The target is a peptidase inhibitor I78 family protein from Pseudomonas, and the sequence used may represent one domain of it.

Target sequence: MDRLTDEQVIDDFQHIIGQKYSQAILHEVQQESGRPVRAGHYGTTDYCPERINLEMDDQDAITGITFG

The site combines a helical face with neighboring strands and loops. The binder is a nanobody, numbered sequentially along its chain rather than by an antibody convention.

Starting binder sequence: EVQLQESGGGLVQAGGSLRLSCAASGSTSGILLTGWYRQAPGKQREVVAVITSRGKTAYVDSVKGRFTISRDNAKNTVYLQMNSLKPEDTAVYYCNVREGYSYGYQEWGKGTLVTVSS

A model of the two together, with the target as the first chain:
């Protein structure tokens, strides 16, 4: 199965922005995109171009989607 | 580089309307997601609404049915139409853009204050 591009991920999953994070959301994005997904606040030194990062605020609301 | 300029904030009575504008300039072709965020005094910055490069939108539940995000591609400008404003909407509103290809590159505007009086 083909993995989704960054643009396709943004387009297919923008609806999760504003929702409260859950493991179900993480697994859905991973399953449908074919890409690894990380959630939370990150300031790590590693870079993984295939990884989808779900950004969250202190209320566990998803605030954005980034890559790397 | 992308530069963002917000405008349209101000003081309005509850039930009123405002339209915020976010004009983008510079290297805008790589933008995949544009959004409005807000920060009320003593609170964390929260998402309000986003629009993708293909025009799909999403809203936080508290503003659905009241706020509308839209884009004018000819002006490189994204708008937030805010109707039926409530005192709880009082915040500094920020525009944000994100690219998909550059280490999660994003850029923030300086913010525009919206005050809703009861």
């Amino acid at each position: 199965m083909d993995r989704l591009t960054d643009e396709q991920v943004i387009d297919d999953f923008q609806h999760i922005i504003g929702q409260k994070y859950s493991q179900a959301i993480l697994h859905e994005v991973q399953q449908e995109s074919g890409r690894p997904v990380r959630a939370g606040h990150y300031g790590t030194t590693d870079y993984c171009p295939e990884r989808i990062n779900l950004e969250m605020d202190d209320q566990d609301a998803i605030t954005g989607i980034t890559f790397g | 580089e992308v530069q963002l300029q917000e405008s349209g904030g101000g003081l309005v009575q509850a039930g009123g309307s405002l339209r915020l504008s976010c004009a983008a300039s510079g290297s805008t072709s790589g933008i995949l997601l544009t959004g409005w965020y807000r920060q009320a005094p003593g609170k964390q910055r929260e998402v309000v609404a986003v629009i993708t490069s293909r025009g799909k939108t999403a809203y936080v539940d508290s503003v659905k049915g009241r706020f509308t995000i839209s884009r004018d591609n000819a002006k490189n400008t994204v708008y937030l139409q805010m109707n039926s404003l409530k005192p709880e909407d009082t915040a500094v509103y920020y525009c944000n853009v994100r690219e998909g290809y550059s280490y999660g590159y994003q850029e923030w505007g300086k913010g525009t204050l919206v005050t809703v009086s009861s």

On the target helix, hydrophobic Ile10 lies among Asp6, Glu7, Asp11 and Gln14, with Ile17 in the loop beyond. The starting binder covers this region with CDR1 and CDR2. Its framework residues Tyr37 and Gln44 hydrogen-bond to the target's Thr63 backbone and Asp58, respectively, and Arg98 in CDR3 forms a salt bridge with the target's Glu55. All structures and substitution effects described here are computed predictions, not measurements. Each variant alters the binder and is compared with the working design, the best sequence up to that point.

Val50Leu, in CDR2, underperforms the starting design in silico. Valine rests against the target's Ile17, whereas the leucine variant cannot be placed reliably on the target. Both residues are hydrophobic, so the longer side chain probably fits this space less well.

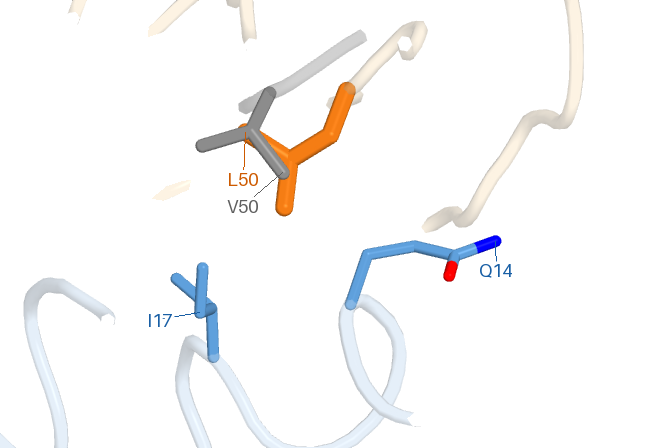
Val50Leu near target Gln14 and Ile17, with the old side chain gray, the new one orange and target residues blue, as in all close-ups. The close-ups each come from a single predicted structure, whose polar contacts are dashed; only those that persist from model to model count as bonds in the text.

Tyr101Lys, in CDR3, is predicted to bind better and is carried forward. The tyrosine has no consistent contact with the target, and the lysine only grazes the target's Asp6. A positive charge may suit this acidic surface, but so light a contact does not clearly explain the gain.

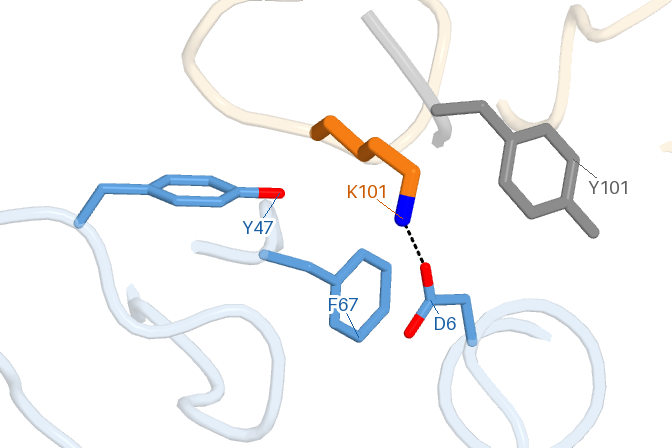
Tyr101Lys near target Asp6, Tyr47 and Phe67, with the old binder overlaid on the new pose.

Lys56Tyr, in CDR2, is predicted to be strongly deleterious. Lysine lies along the target's Asp11 and Gln14, and with tyrosine the binding arrangement becomes uncertain. A flexible, positive side chain likely suits this polar, acidic patch better than a neutral ring.

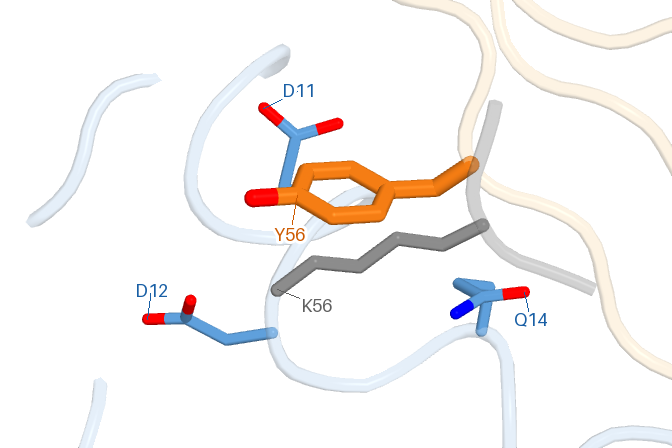
Lys56Tyr near target Asp11, Asp12 and Gln14.

With Leu32Phe, in CDR1, predicted binding is sharply reduced. Leucine nestles against the target's Asp6, Glu7 and Ile10, while the variant yields no dependable complex. The larger, rigid ring may be hard to accommodate against the helix.

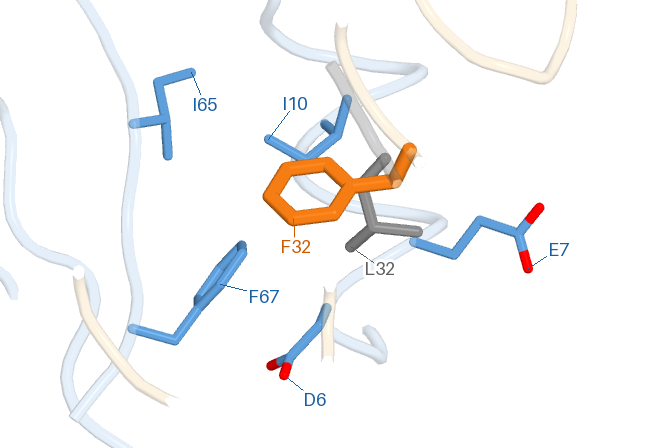
Leu32Phe overlaid on the earlier pose, near target Asp6, Glu7, Ile10, Ile65 and Phe67.

Thr52Arg, in CDR2, underperforms by a wide margin in silico. Threonine sits against the target's Ile10 and Gln14 and hydrogen-bonds to its Asp11. Arginine could in principle pair with that aspartate, but no clear binding mode emerges, suggesting too little room for a long side chain.

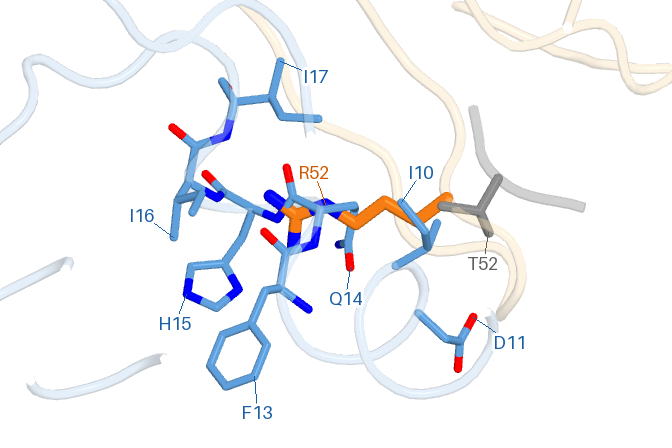
Thr52Arg overlaid on the earlier pose, near target Ile10, Asp11, Gln14 and Ile17.

Arg54Glu, also in CDR2, is predicted to be very harmful. Arginine forms a salt bridge with the target's Glu7 and leans on its Asp11, and the glutamate variant has no well-defined placement. The charge reversal plausibly turns attraction to these acidic residues into repulsion.

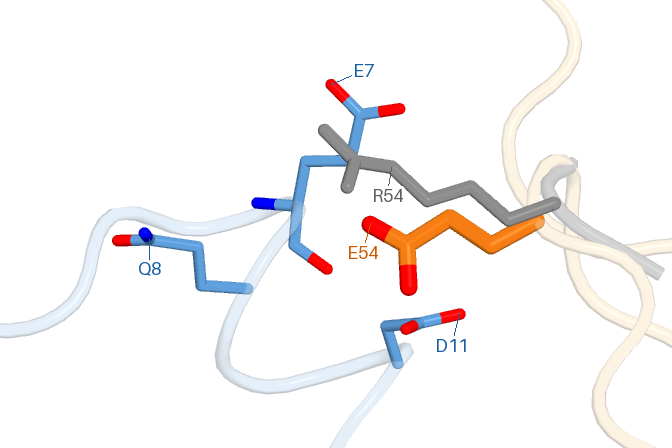
Arg54Glu overlaid on the earlier pose, near target Glu7, Gln8 and Asp11.

Thr52Leu is predicted to bind much worse. Leucine cannot reproduce threonine's hydrogen bond to the target's Asp11, and the complex again becomes uncertain. Since both a charged and a hydrophobic replacement fare badly, their greater size is a likely common cause.

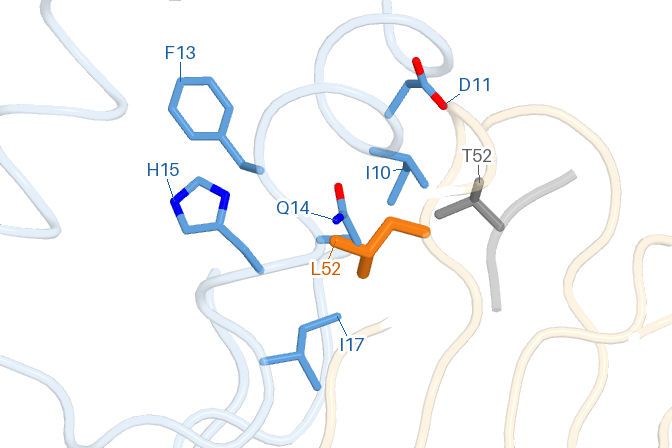
Thr52Leu overlaid on the earlier pose, near target Ile10, Asp11, Gln14 and Ile17.

For Thr57Arg, in CDR2, predicted binding is reduced. The threonine backbone hydrogen-bonds to the target's Gln14, whereas arginine retains only a glancing contact there. Because the lost bond belongs to the main chain, the side chain may act indirectly, by shifting the local conformation.

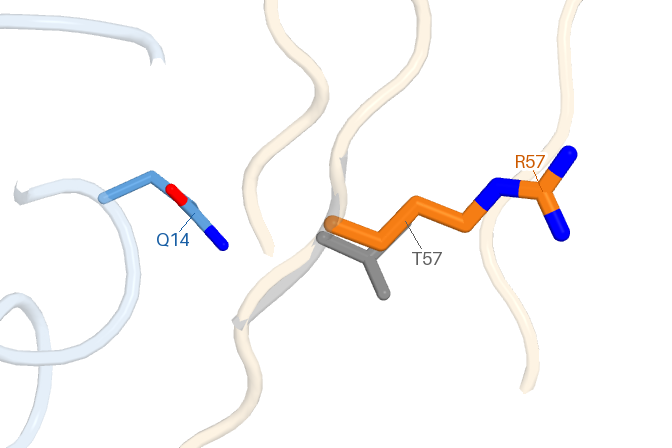
Thr57Arg near target Gln14.

Leu33Asn, in CDR1, is predicted to be highly deleterious. Leucine contacts the target's Ile17, and the asparagine variant lacks a trustworthy fit to the target. A polar amide is probably a poor partner for this hydrophobic surface.

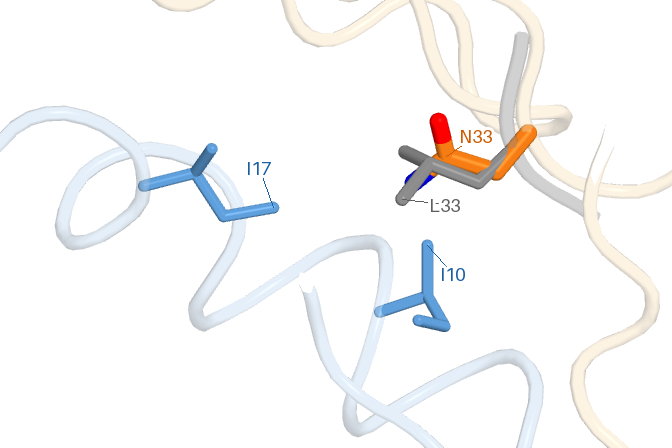
Leu33Asn overlaid on the earlier pose, near target Ile10 and Ile17.

Lys101Thr is predicted to be neutral, so lysine stays. Lysine brushes the target's Asp6, and threonine makes similarly faint contact with Asp6 and Phe67. The tie suggests that positive charge is not what favored lysine over tyrosine.

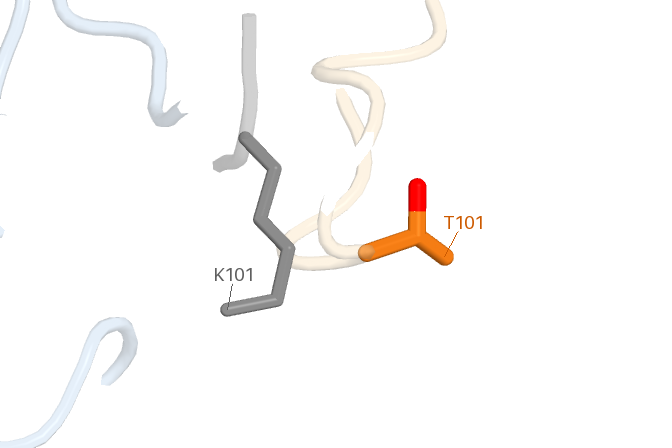
Lys101Thr, with the old binder overlaid on the new pose and no target residue close enough to be drawn.

Lys101Gly outperforms the working design in silico and replaces it. In place of lysine's marginal contact, the glycine backbone hydrogen-bonds to the target's Asp6, and the binder's Gln106 gains a hydrogen bond to the target's Glu55. The preference for glycine over lysine and threonine, with tyrosine last, suggests that backbone freedom matters more here than side-chain contact.

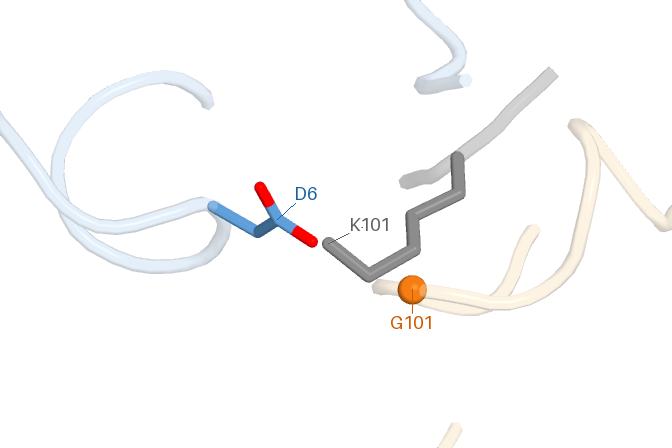
Lys101Gly near target Asp6, with the old binder overlaid on the new pose.

Val50Met is predicted to bind far worse. Valine's contact with the target's Ile17 gives way to an uncertain complex, as it does with leucine. Both results point to a space that suits a short, branched side chain.

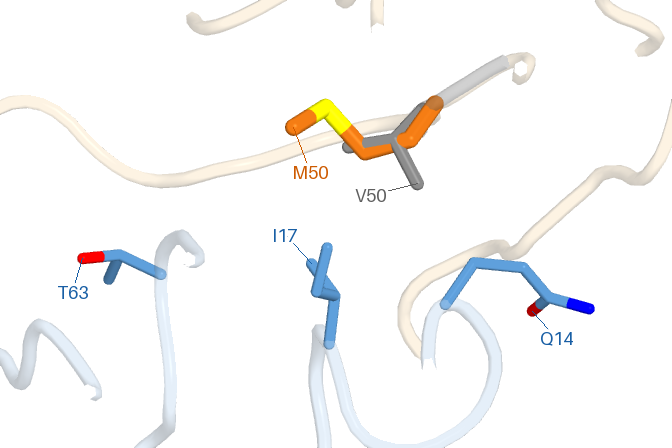
Val50Met near target Gln14, Ile17 and Thr63.

Gly104Thr, in CDR3, is predicted to be harmful. Glycine makes a main-chain hydrogen bond with the backbone of the target's Phe67, while threonine has no persistent target contact. The bond from the binder's Gln106 to the target's Glu55 also disappears, so threonine's branching near the backbone may disturb the loop.

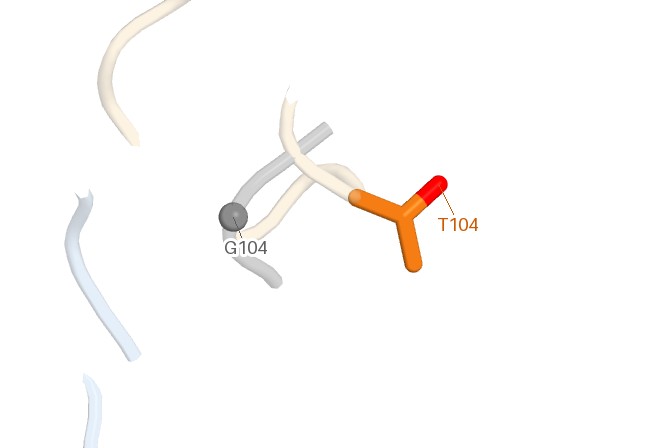
Gly104Thr, with the old binder overlaid on the new pose and no target residue close enough to be drawn.

Leu33Tyr is predicted to be beneficial and enters the working design, which keeps Gly101. Tyrosine preserves leucine's contacts with the target's Ile10 and Ile17 and adds a hydrogen bond to the backbone of its Ile65. Elsewhere, binder Leu32 now reaches target Phe67 and binder Gln44 meets target Asp57, although binder Thr52 loses its bond to target Asp11. The ring likely covers the hydrophobic patch while the hydroxyl ties it to the adjacent strand.

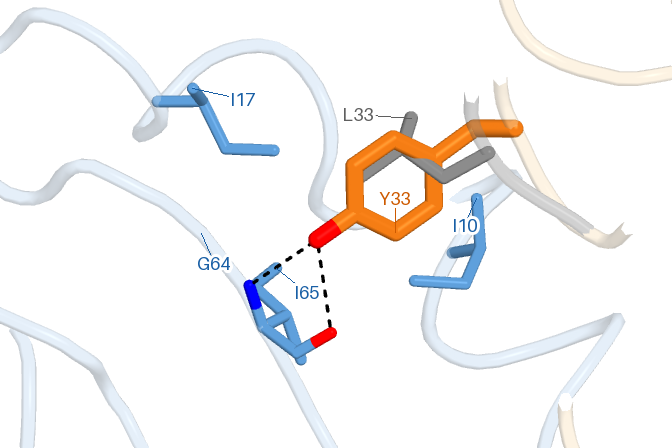
Leu33Tyr near target Ile10, Ile17, Gly64 and Ile65.

Gly104Asn leaves predicted binding essentially unchanged and is not adopted. Glycine by now only skims the target's Phe67. Asparagine adds a hydrogen bond to the target's Thr66, but binder Gln44 loses contact with target Asp57, and the two effects may cancel. Asparagine adopts glycine-like backbone conformations more readily than threonine does, which could explain the tolerance, though the two are tested in different working designs.

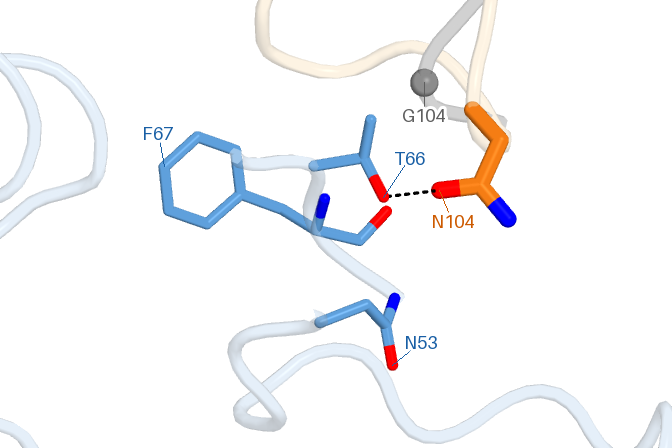
Gly104Asn near target Asn53, Thr66 and Phe67.

Ser102Arg, in CDR3, is predicted to be harmless but brings no gain, so serine remains. The serine backbone hydrogen-bonds to the target's Tyr47, whereas arginine makes only slight contact with the target's Tyr47 and Phe67. That bond therefore appears dispensable.

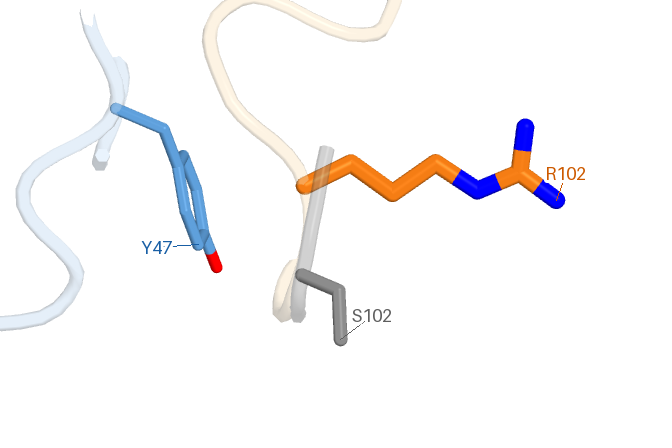
Ser102Arg near target Tyr47.

Tyr33Ala underperforms severely in silico. Alanine scarcely reaches the target's Ile10 and gives up both the Ile17 contact and the bond to the Ile65 backbone. Binder residues Leu32, Gln44 and Val50 also lose their respective contacts with target Phe67, Asp57 and Ile17, and the return of the bond from binder Thr52 to target Asp11 does not compensate. A large side chain here seems to support the surrounding interface.

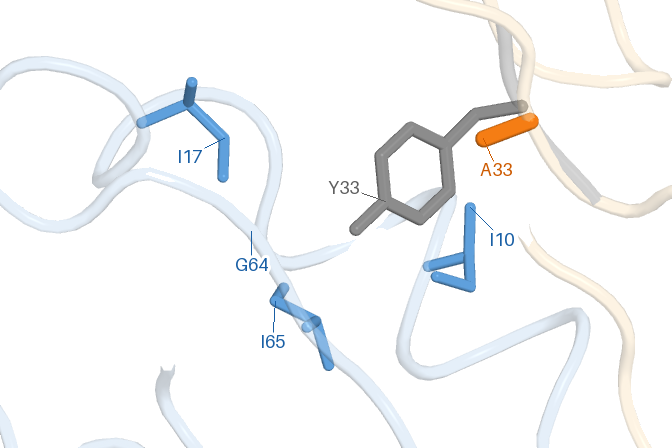
Tyr33Ala near target Ile10, Ile17, Gly64 and Ile65.

The best design overall is Leu33Tyr + Tyr101Gly, with position 101 changed by way of lysine. It is predicted to bind far better than the starting design, and its interface is modelled with confidence.

Final binder sequence: EVQLQESGGGLVQAGGSLRLSCAASGSTSGILYTGWYRQAPGKQREVVAVITSRGKTAYVDSVKGRFTISRDNAKNTVYLQMNSLKPEDTAVYYCNVREGGSYGYQEWGKGTLVTVSS

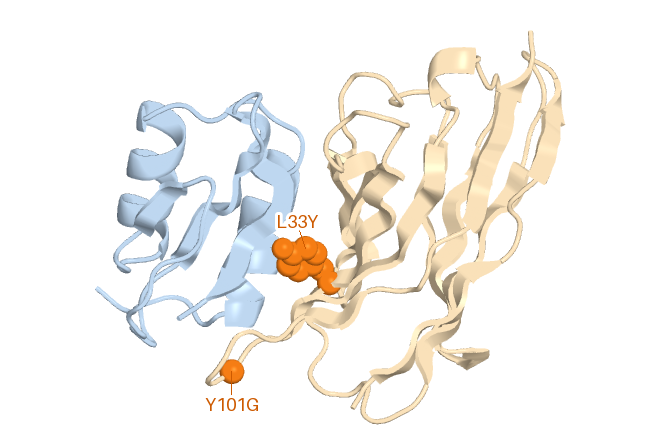
The final complex, with the target pale blue, the binder pale orange and the side chains that differ from the start as orange spheres.

The predictions favor a binder that closely covers the target's Ile10 and Ile17. Binder position 33 needs a large, mostly hydrophobic side chain, preferably tyrosine, which also bonds to the target's Ile65 backbone. Around it, the favored residues are leucine at 32, valine at 50 and threonine at 52. Along the polar, acidic face of the helix, the predictions favor Arg54 and Lys56 near the target's Asp11, and Thr57, whose backbone bonds to the target's Gln14. In CDR3, glycine is preferred at 101, while 102 accepts serine or arginine and 104 accepts glycine or asparagine. Binder residues Tyr37, Gln44, Val47, Ala58 and Arg98 also contact the target in the final model, but their importance is untested.

The changes to avoid, by these predictions, are larger side chains at 32, 50 and 52, alanine or asparagine at 33, negative charge at 54, an aromatic ring at 56, arginine at 57 and threonine at 104.